# Fitting a helical minibinder to a gammaproteobacterial oxidoreductase

This site mixes two kinds of chemistry. Aromatic and aliphatic side chains offer surface to bury, but arginines and aspartates lie close by, so a binder has to cover the oily parts while accommodating charges of both signs. The target is an oxidoreductase from Gammaproteobacteria, possibly just one domain of it, and the binder is a 78-residue miniprotein. All structures and binding effects here are computed, with no experimental measurements behind them.

Target sequence: MDNTISIINGAAHYDPNDHWQLVLDDEVIPEGINAVVSWVRWQQCASDRARAKNYYGVVLAPDDDPAILVNELAKIPLIALQFPSFRDGRAYSQATVLRTRYHFQGDLRAVGDVLRDQLSLMRHCGFSSFKVREDKPVCDALKGLEVFDKIYARSVTHPQPRFRRSATGDN

Starting binder: SAEDELFRELHAFFKIIGLFFKRFIKIVDKAYELLENGDFTEDDLEEILDKLEDAIEMFISFLRDARRELRRRFDRIQ

The two are predicted to dock like this:
Amino acid sequence: MDNTISIINGAAHYDPNDHWQLVLDDEVIPEGINAVVSWVRWQQCASDRARAKNYYGVVLAPDDDPAILVNELAKIPLIALQFPSFRDGRAYSQATVLRTRYHFQGDLRAVGDVLRDQLSLMRHCGFSSFKVREDKPVCDALKGLEVFDKIYARSVTHPQPRFRRSATGDN
Amino acid sequence: SAEDELFRELHAFFKIIGLFFKRFIKIVDKAYELLENGDFTEDDLEEILDKLEDAIEMFISFLRDARRELRRRFDRIQ
Repeated sequence: MDNTISIINGAAHYDPNDHWQLVLDDEVIPEGINAVVSWVRWQQCASDRARAKNYYGVVLAPDDDPAILVNELAKIPLIALQFPSFRDGRAYSQATVLRTRYHFQGDLRAVGDVLRDQLSLMRHCGFSSFKVREDKPVCDALKGLEVFDKIYARSVTHPQPRFRRSATGDN
Repeated sequence: SAEDELFRELHAFFKIIGLFFKRFIKIVDKAYELLENGDFTEDDLEEILDKLEDAIEMFISFLRDARRELRRRFDRIQ
């Protein structure tokens, strides 16, 4: 079951057409998907990425330093930050650094132990999409969309990253 | 400048800290709402305390990592 929520124009939407899939280092990358891979694999796949019809993203573990990505940020359409436990706040710091220090403009995604009631805080840290835990019912995900939209209307005064991708060249 | 970028980072981190505190206050406000409505149970108390503990643990792990990142930023400027 796909439990992806995306922020589009300041509003949360269930995204049934999400093509992003985590691919472990020892797995073959399936055709027809956008693969999210480790930083090491992302670098190893430079030729494949240049020829691919689909996009590649990067996943970081909580101990990974976001600075490792800085020279390639413009080429990375999505960065996934892992929550090994819902009680682990390290990814909030990683997200803040990516948005404020490194000015990452792409999709910043929360993955792992992601609970519906955390989405509000995650959005304020710069997350723009969320892979909510699969053990949650679909109706709970829809309730999260409704509550999320109403709660955060007043919080849009921050410079928030957008889902909109820049055209090539100067934006 | 490097100092201007540091100031923007500090502003961002303290803003997130403030949002955690707003989250703590909202959890406590739920308790007051239930008390005012006469609906407060022992189960409500345990749920509120559990949510507050979860939020505090989340905040502490964020703050430890943010402290390290800000320390690194100050070191690079010097």

The binder presents two helices. On helix 1, F13, I16, L19 and F20 meet a target surface that includes T96, Y92, L121, H124 and C125. Helix 2 runs from the target's F86–G89 loop past S93 toward V97 and R101. Both chains have a D65, so I specify which is meant. Each trial is compared with the current lead, initially the starting binder.

## Trial 1: L19Q + R73F

This pair is predicted to improve binding and becomes the current lead. On helix 1, L19 lies against target L121 and H124, whereas glutamine keeps only the H124 contact. On helix 2, R73 puts a positive charge near target R101, while phenylalanine is neutral and just grazes it. Relief of that repulsion is a plausible explanation, though neither mutation is tested alone.

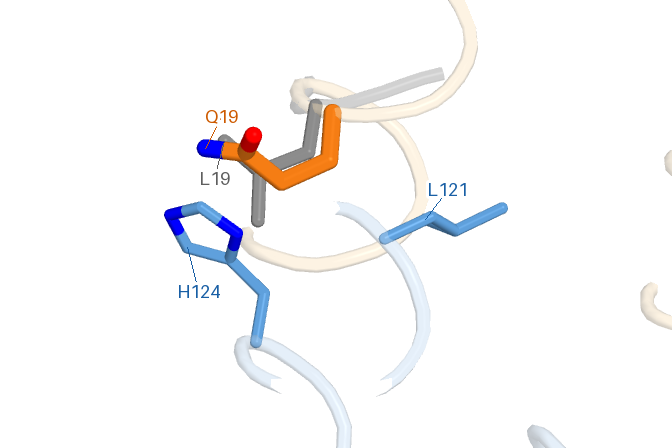
L19Q beside target L121 and H124, with the old side chain in gray, the new one in orange and target residues in blue. Here and below, any dashes link polar atoms that lie close in one sampled model; a bond that most other predictions lack is treated as absent in the text.

## Trial 2: Q19H

Histidine comes out behind in the prediction, so Q19 stays. Both side chains rest against target H124, and the contacts do not explain the difference. A rigid ring may simply fit this spot less comfortably than a flexible amide.

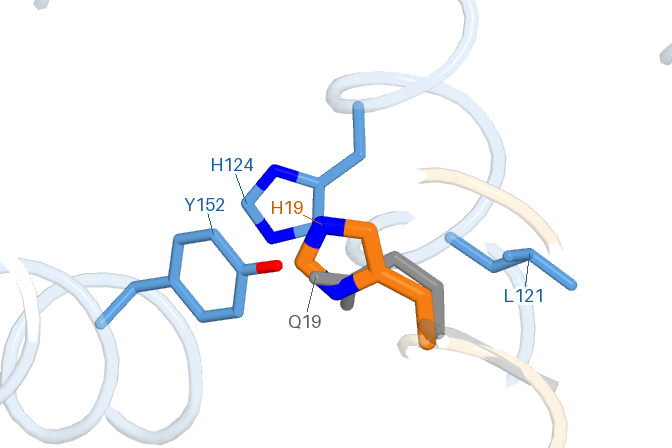
Q19H near target L121, H124 and Y152, with the old binder laid onto the new pose.

## Trial 3: R8E + M58A

The calculation strongly disfavors this variant and cannot place it reliably on the target. In the current lead, R8 only brushes target T100, while M58 nestles against target R87 and Y92 and makes a backbone-to-backbone hydrogen bond with R87. Shortening methionine to alanine probably leaves a gap, although the charge reversal at position 8 may also contribute.

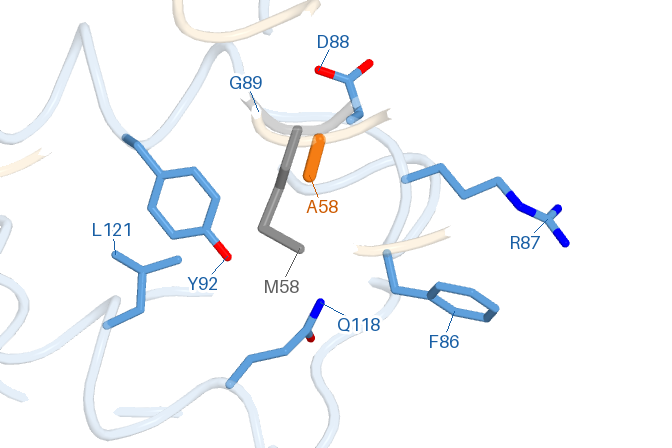
M58A among target F86, R87, D88, G89, Y92, Q118 and L121.

## Trial 4: E57Y + E69D

The result is a much poorer predicted binder. Tyrosine contacts target R87, as E57 does. At position 69, glutamate touches target V97 and forms both a salt bridge and a backbone hydrogen bond with target R101, at the price of sitting near the negative target D65. The shorter aspartate keeps the salt bridge and the repulsion but loses the rest.

Elsewhere, binder F13 and I16 lose contact with target T96 and H124, respectively. New contacts from binder Q19 to H124, K51 to D117 and F73 to R101 evidently do not compensate.

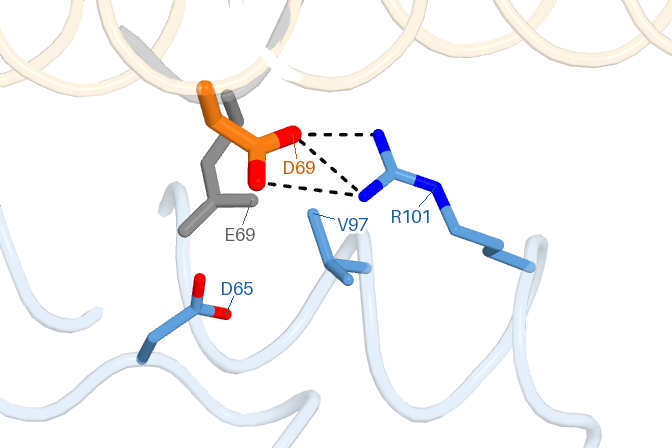
E69D near target D65, V97 and R101, with the old binder laid onto the new pose.

## Trial 5: E57K + M58F

These mutations are predicted to impair binding severely, and no dependable binding mode emerges. E57K puts a positive charge where glutamate lay against target R87. M58F substitutes a broad, stiff ring for the flexible chain that meets target R87 and Y92. Either repulsion or crowding could be responsible.

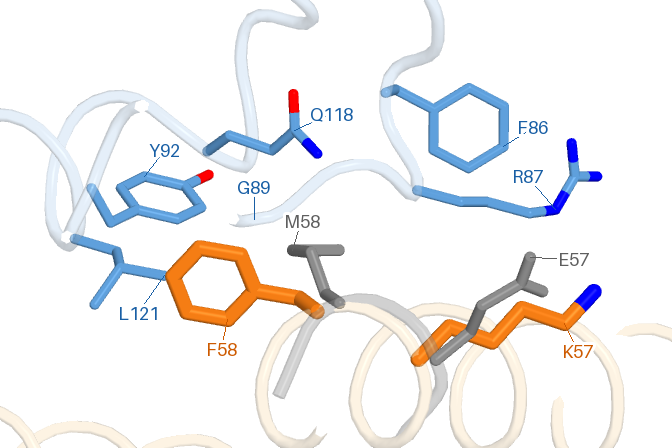
E57K + M58F near target F86, R87, Y92 and L121, with the variant laid onto the earlier design's pose.

## Trial 6: F20A + F73Y

This variant falls far behind in the prediction, with its position on the target left uncertain. F20 normally covers target Y92 and L121, a hydrophobic patch that alanine is too small to fill. F73Y adds a hydroxyl to a ring that only skims target R101. Losing F20 looks the likelier cause, but the pairing prevents a firm assignment.

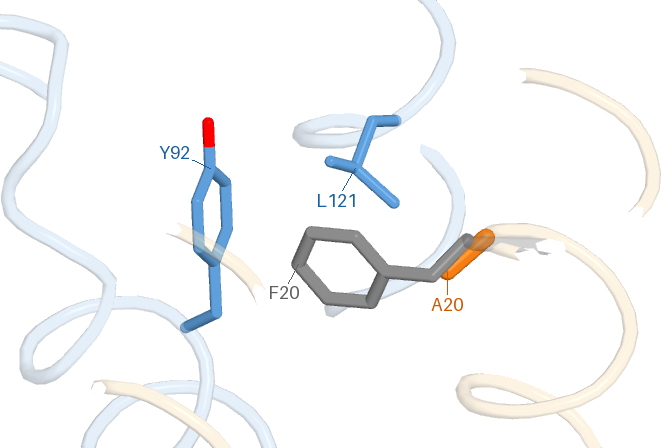
F20A beside target Y92 and L121, with the variant laid onto the earlier design's pose.

## Trial 7: E9D + A12D

The two aspartates are heavily disfavored by the calculation, which yields no trustworthy complex. E9 lies along target R101 and forms a salt bridge with it, and a shorter acid may not reach as well. A12 sits against target T100, where aspartate would add bulk and a charge that is costly to shield from water.

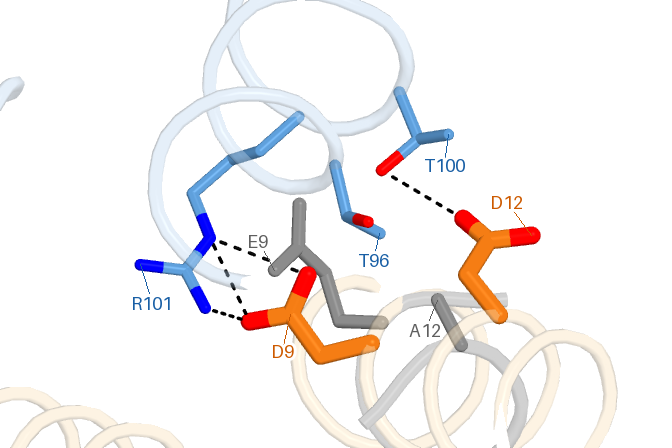
E9D + A12D near target T96, T100 and R101.

## Trial 8: D65N + E69T

Together these make a far poorer predicted binder. Binder D65 contacts target R90 and S93 and hydrogen-bonds to S93. Asparagine keeps that bond and the R90 contact, adding a hydrogen bond to the R90 backbone, but it lacks a negative charge to complement the arginine.

Threonine at 69 scarcely reaches target V97 and R101. The repulsion with target D65 disappears, but so do the salt bridge and backbone hydrogen bond to R101. Lost reach, lost charge or both may explain the result.

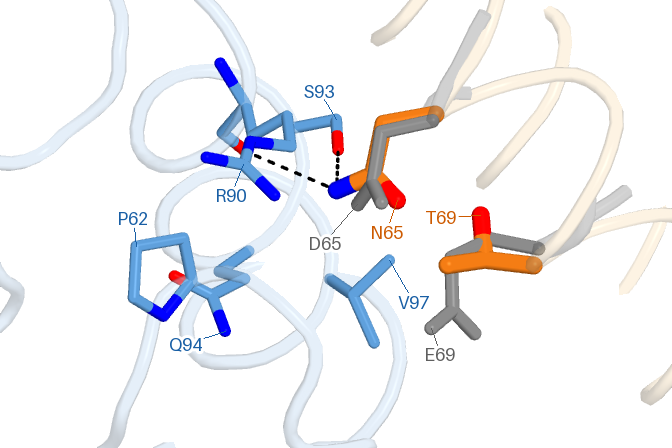
D65N + E69T near target R90, S93, Q94 and V97, with the old binder laid onto the new pose.

## Trial 9: K51R + E69K

This combination is predicted to impair binding. K51 has no persistent target contact, whereas arginine forms a salt bridge with target D117. Lysine at 69 keeps the V97 contact and the backbone hydrogen bond to target R101, but gives up the salt bridge. The binder also shifts, and its F73 settles against R101. Bringing a positive charge near that arginine may outweigh the gains, though the shift complicates the interpretation.

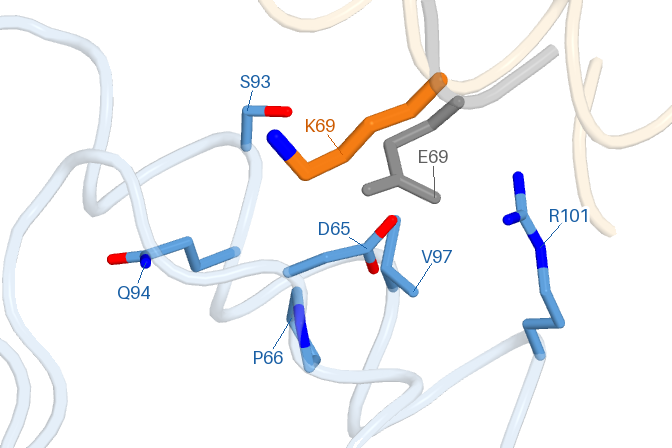
E69K near target D65, P66, V97 and R101.

## Trial 10: A12G

Glycine is disfavored by the calculation. The alanine methyl rests on target T100, while glycine makes only glancing contact with T96 and T100. Binder I16 also loses target H124, although binder R8 gains hydrogen bonds to H103 and the T100 backbone. The methyl probably helps both by filling space and by stabilizing the helix.

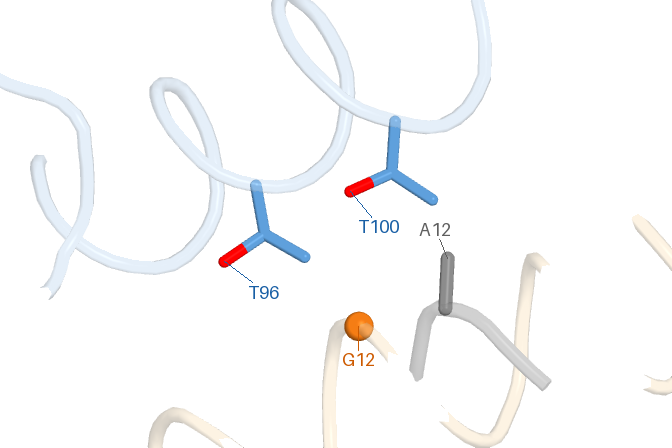
A12G beside target T96 and T100.

## Trial 11: F62V + D65W

The pair comes out far behind in the prediction, without a credible docked arrangement. F62 spreads across target G89, Y92 and S93, an area valine is unlikely to cover. Tryptophan replaces the binder's small D65, which hydrogen-bonds to target S93 beside R90, with a bulky ring. A hollow and an obstruction on adjacent helical turns would be a reasonable explanation.

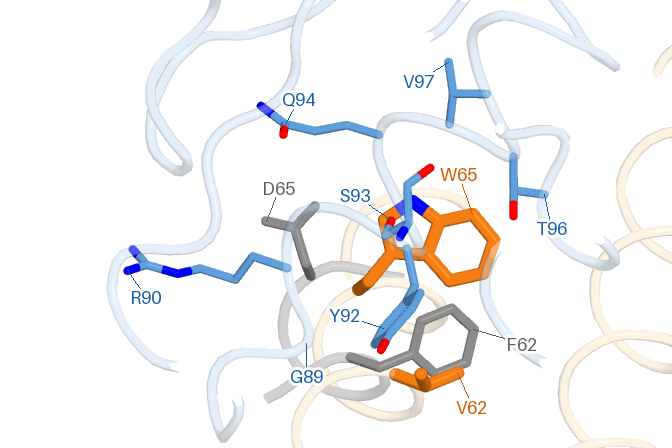
F62V + D65W near target G89, R90, Y92 and S93, with the variant laid onto the earlier design's pose.

## Trial 12: E69Q

Glutamine gives a better predicted binder and is carried into the current lead. It preserves the contact with target V97 and the backbone hydrogen bond to target R101, losing the salt bridge but also the repulsion with target D65. Binder R72 now lies against target D65, and F73 against R101.

With opposite target charges so close, a long, neutral, polar side chain seems a good compromise. That fits the aspartate, threonine and lysine variants, which are shorter, charged or both, although each included a second mutation.

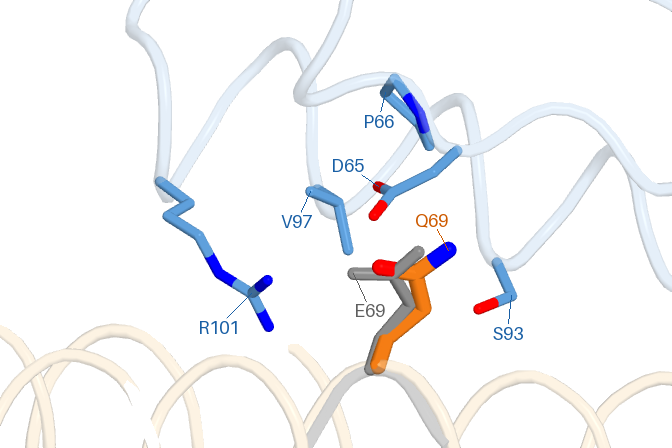
E69Q near target D65, V97 and R101, with the old binder laid onto the new pose.

## Trial 13: R23V + D54Q

A large loss of binding is predicted. R23 hydrogen-bonds to the backbone of target D117, while valine makes no lasting contact. Glutamine at 54 still touches target F86 and R87 but loses aspartate's salt bridge to R87. Binder D50 picks up a salt bridge with R87, and binder R76 comes unfavorably close to target R101. The replacement bridge apparently cannot offset the other changes.

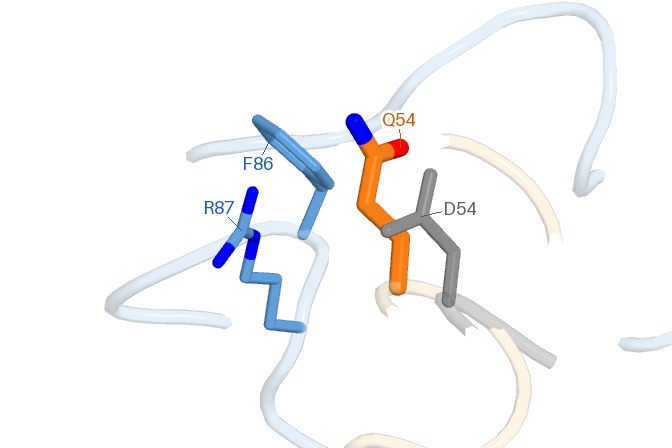
D54Q beside target F86 and R87.

## Trial 14: K51R + R72K

The calculation favors this pair, and both mutations enter the current lead. Neither residue at 51 holds a target contact, so the D117 salt bridge of trial 9 does not recur. Lysine at 72 retains arginine's salt bridge with target D65 while lying less closely against it. These contacts offer no clear reason for the gain, and neither mutation can take individual credit.

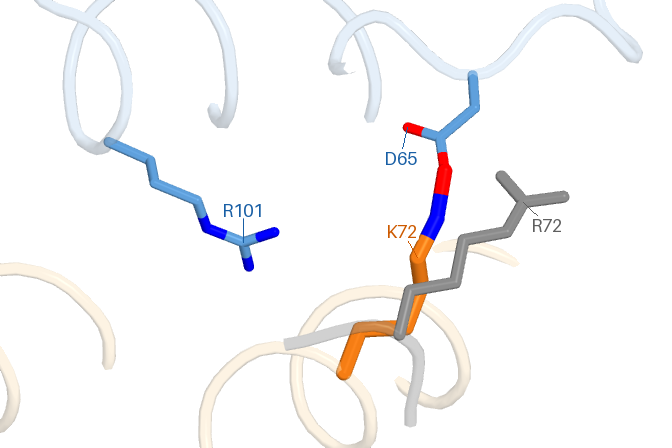
R72K near target D65 and R101.

## Trial 15: E57D

Predicted binding is essentially unchanged, and the current lead keeps E57. Glutamate lies against target R87, whereas aspartate only brushes it. Close contact here therefore seems dispensable, at least while the negative charge remains.

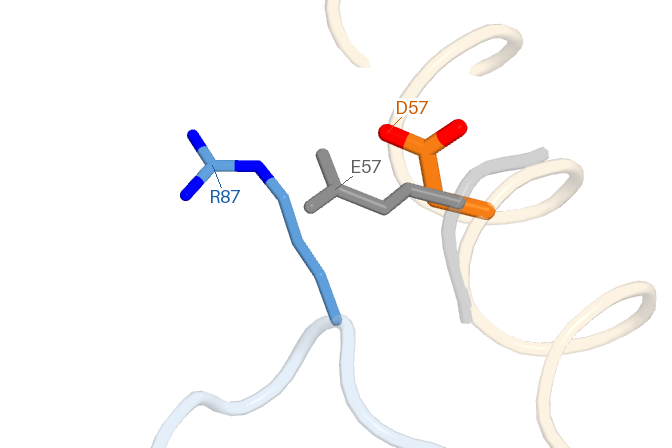
E57D beside target R87.

## Trial 16: K15V + S61H

This variant is a much poorer predicted binder. Valine loses K15's faint contact with target H124. Histidine touches target G89 but does not reproduce serine's hydrogen bond to its backbone. Binder M58 also loses its backbone hydrogen bond with target R87, and binder F62 loses G89, suggesting that the larger ring pushes helix 2 away from the loop.

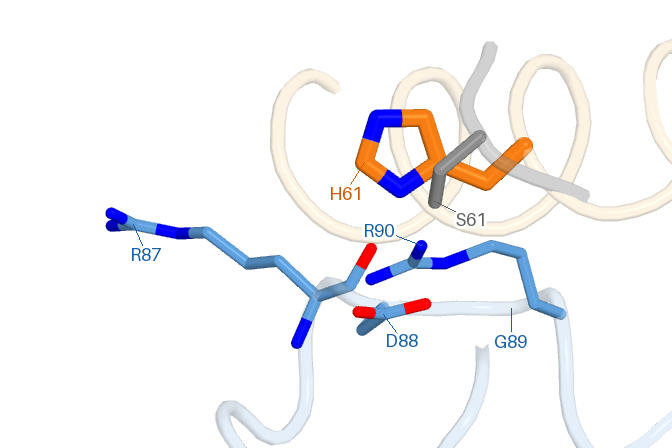
S61H beside target R87, D88, G89 and R90.

## Trial 17: R8Q + S61D

These mutations are predicted to impair binding sharply, leaving the current lead in place. Glutamine drops R8's light contact with target T100. Aspartate keeps the hydrogen bond to the target G89 backbone but brings a negative charge near target D88. Binder F13 loses target S93 and T96, and F62 loses G89. Preserving the hydrogen bond is evidently not enough, and the added charge and bulk at 61 are the likelier culprits.

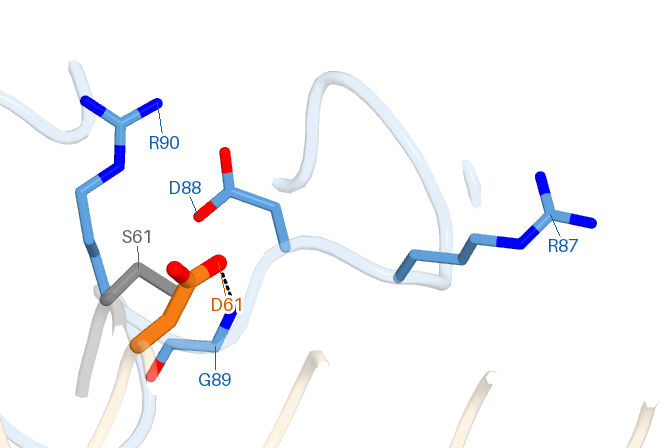
S61D beside target R87, D88, G89 and R90.

## The final design

The best design comes from trial 14 and carries L19Q + K51R + E69Q + R72K + R73F. It is a far better predicted binder than the start, and its interface is modelled with confidence.

Final binder: SAEDELFRELHAFFKIIGQFFKRFIKIVDKAYELLENGDFTEDDLEEILDRLEDAIEMFISFLRDARRQLRKFFDRIQ

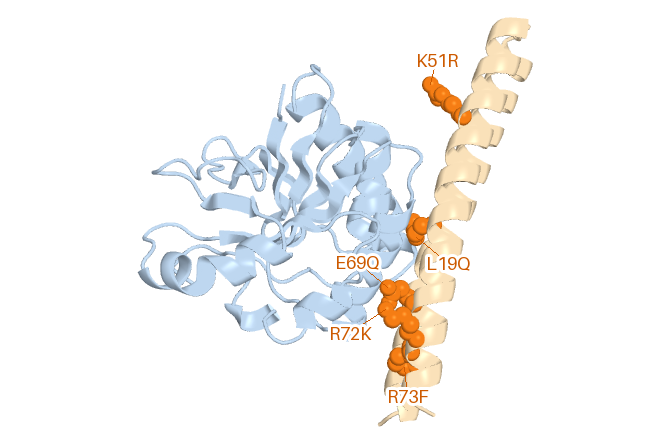
The whole final complex, with the target in pale blue, the binder in pale orange and side chains that differ from the start as orange spheres.

## What this target wants from a binder

The predictions favor a well-filled hydrophobic center: binder F20 against target Y92 and L121, F62 across G89, Y92 and S93, and M58 against F86 and R87. Binder F13 and I16 extend that surface, and A12 supplies a small methyl against target T100. Variants that shrink 20, 58 or 62, or put a ring at 58, fare badly, though all carry a second mutation.

Around that center, the favored design matches charges locally. Binder E9 pairs with target R101, D54 with R87, R23 with D117 and K72 with target D65. Binder D65 hydrogen-bonds to target S93, and the small, neutral S61 to the G89 backbone. Position 57 accepts either acid.

The clearest single-mutation preferences are glutamine over glutamate at 69, between target D65 and R101, glutamine over histidine at 19, and alanine over glycine at 12. More tentatively, the predictions argue against short side chains at 69, bulk or negative charge at 61, and positive charge near target R101, where the final binder places the neutral F73.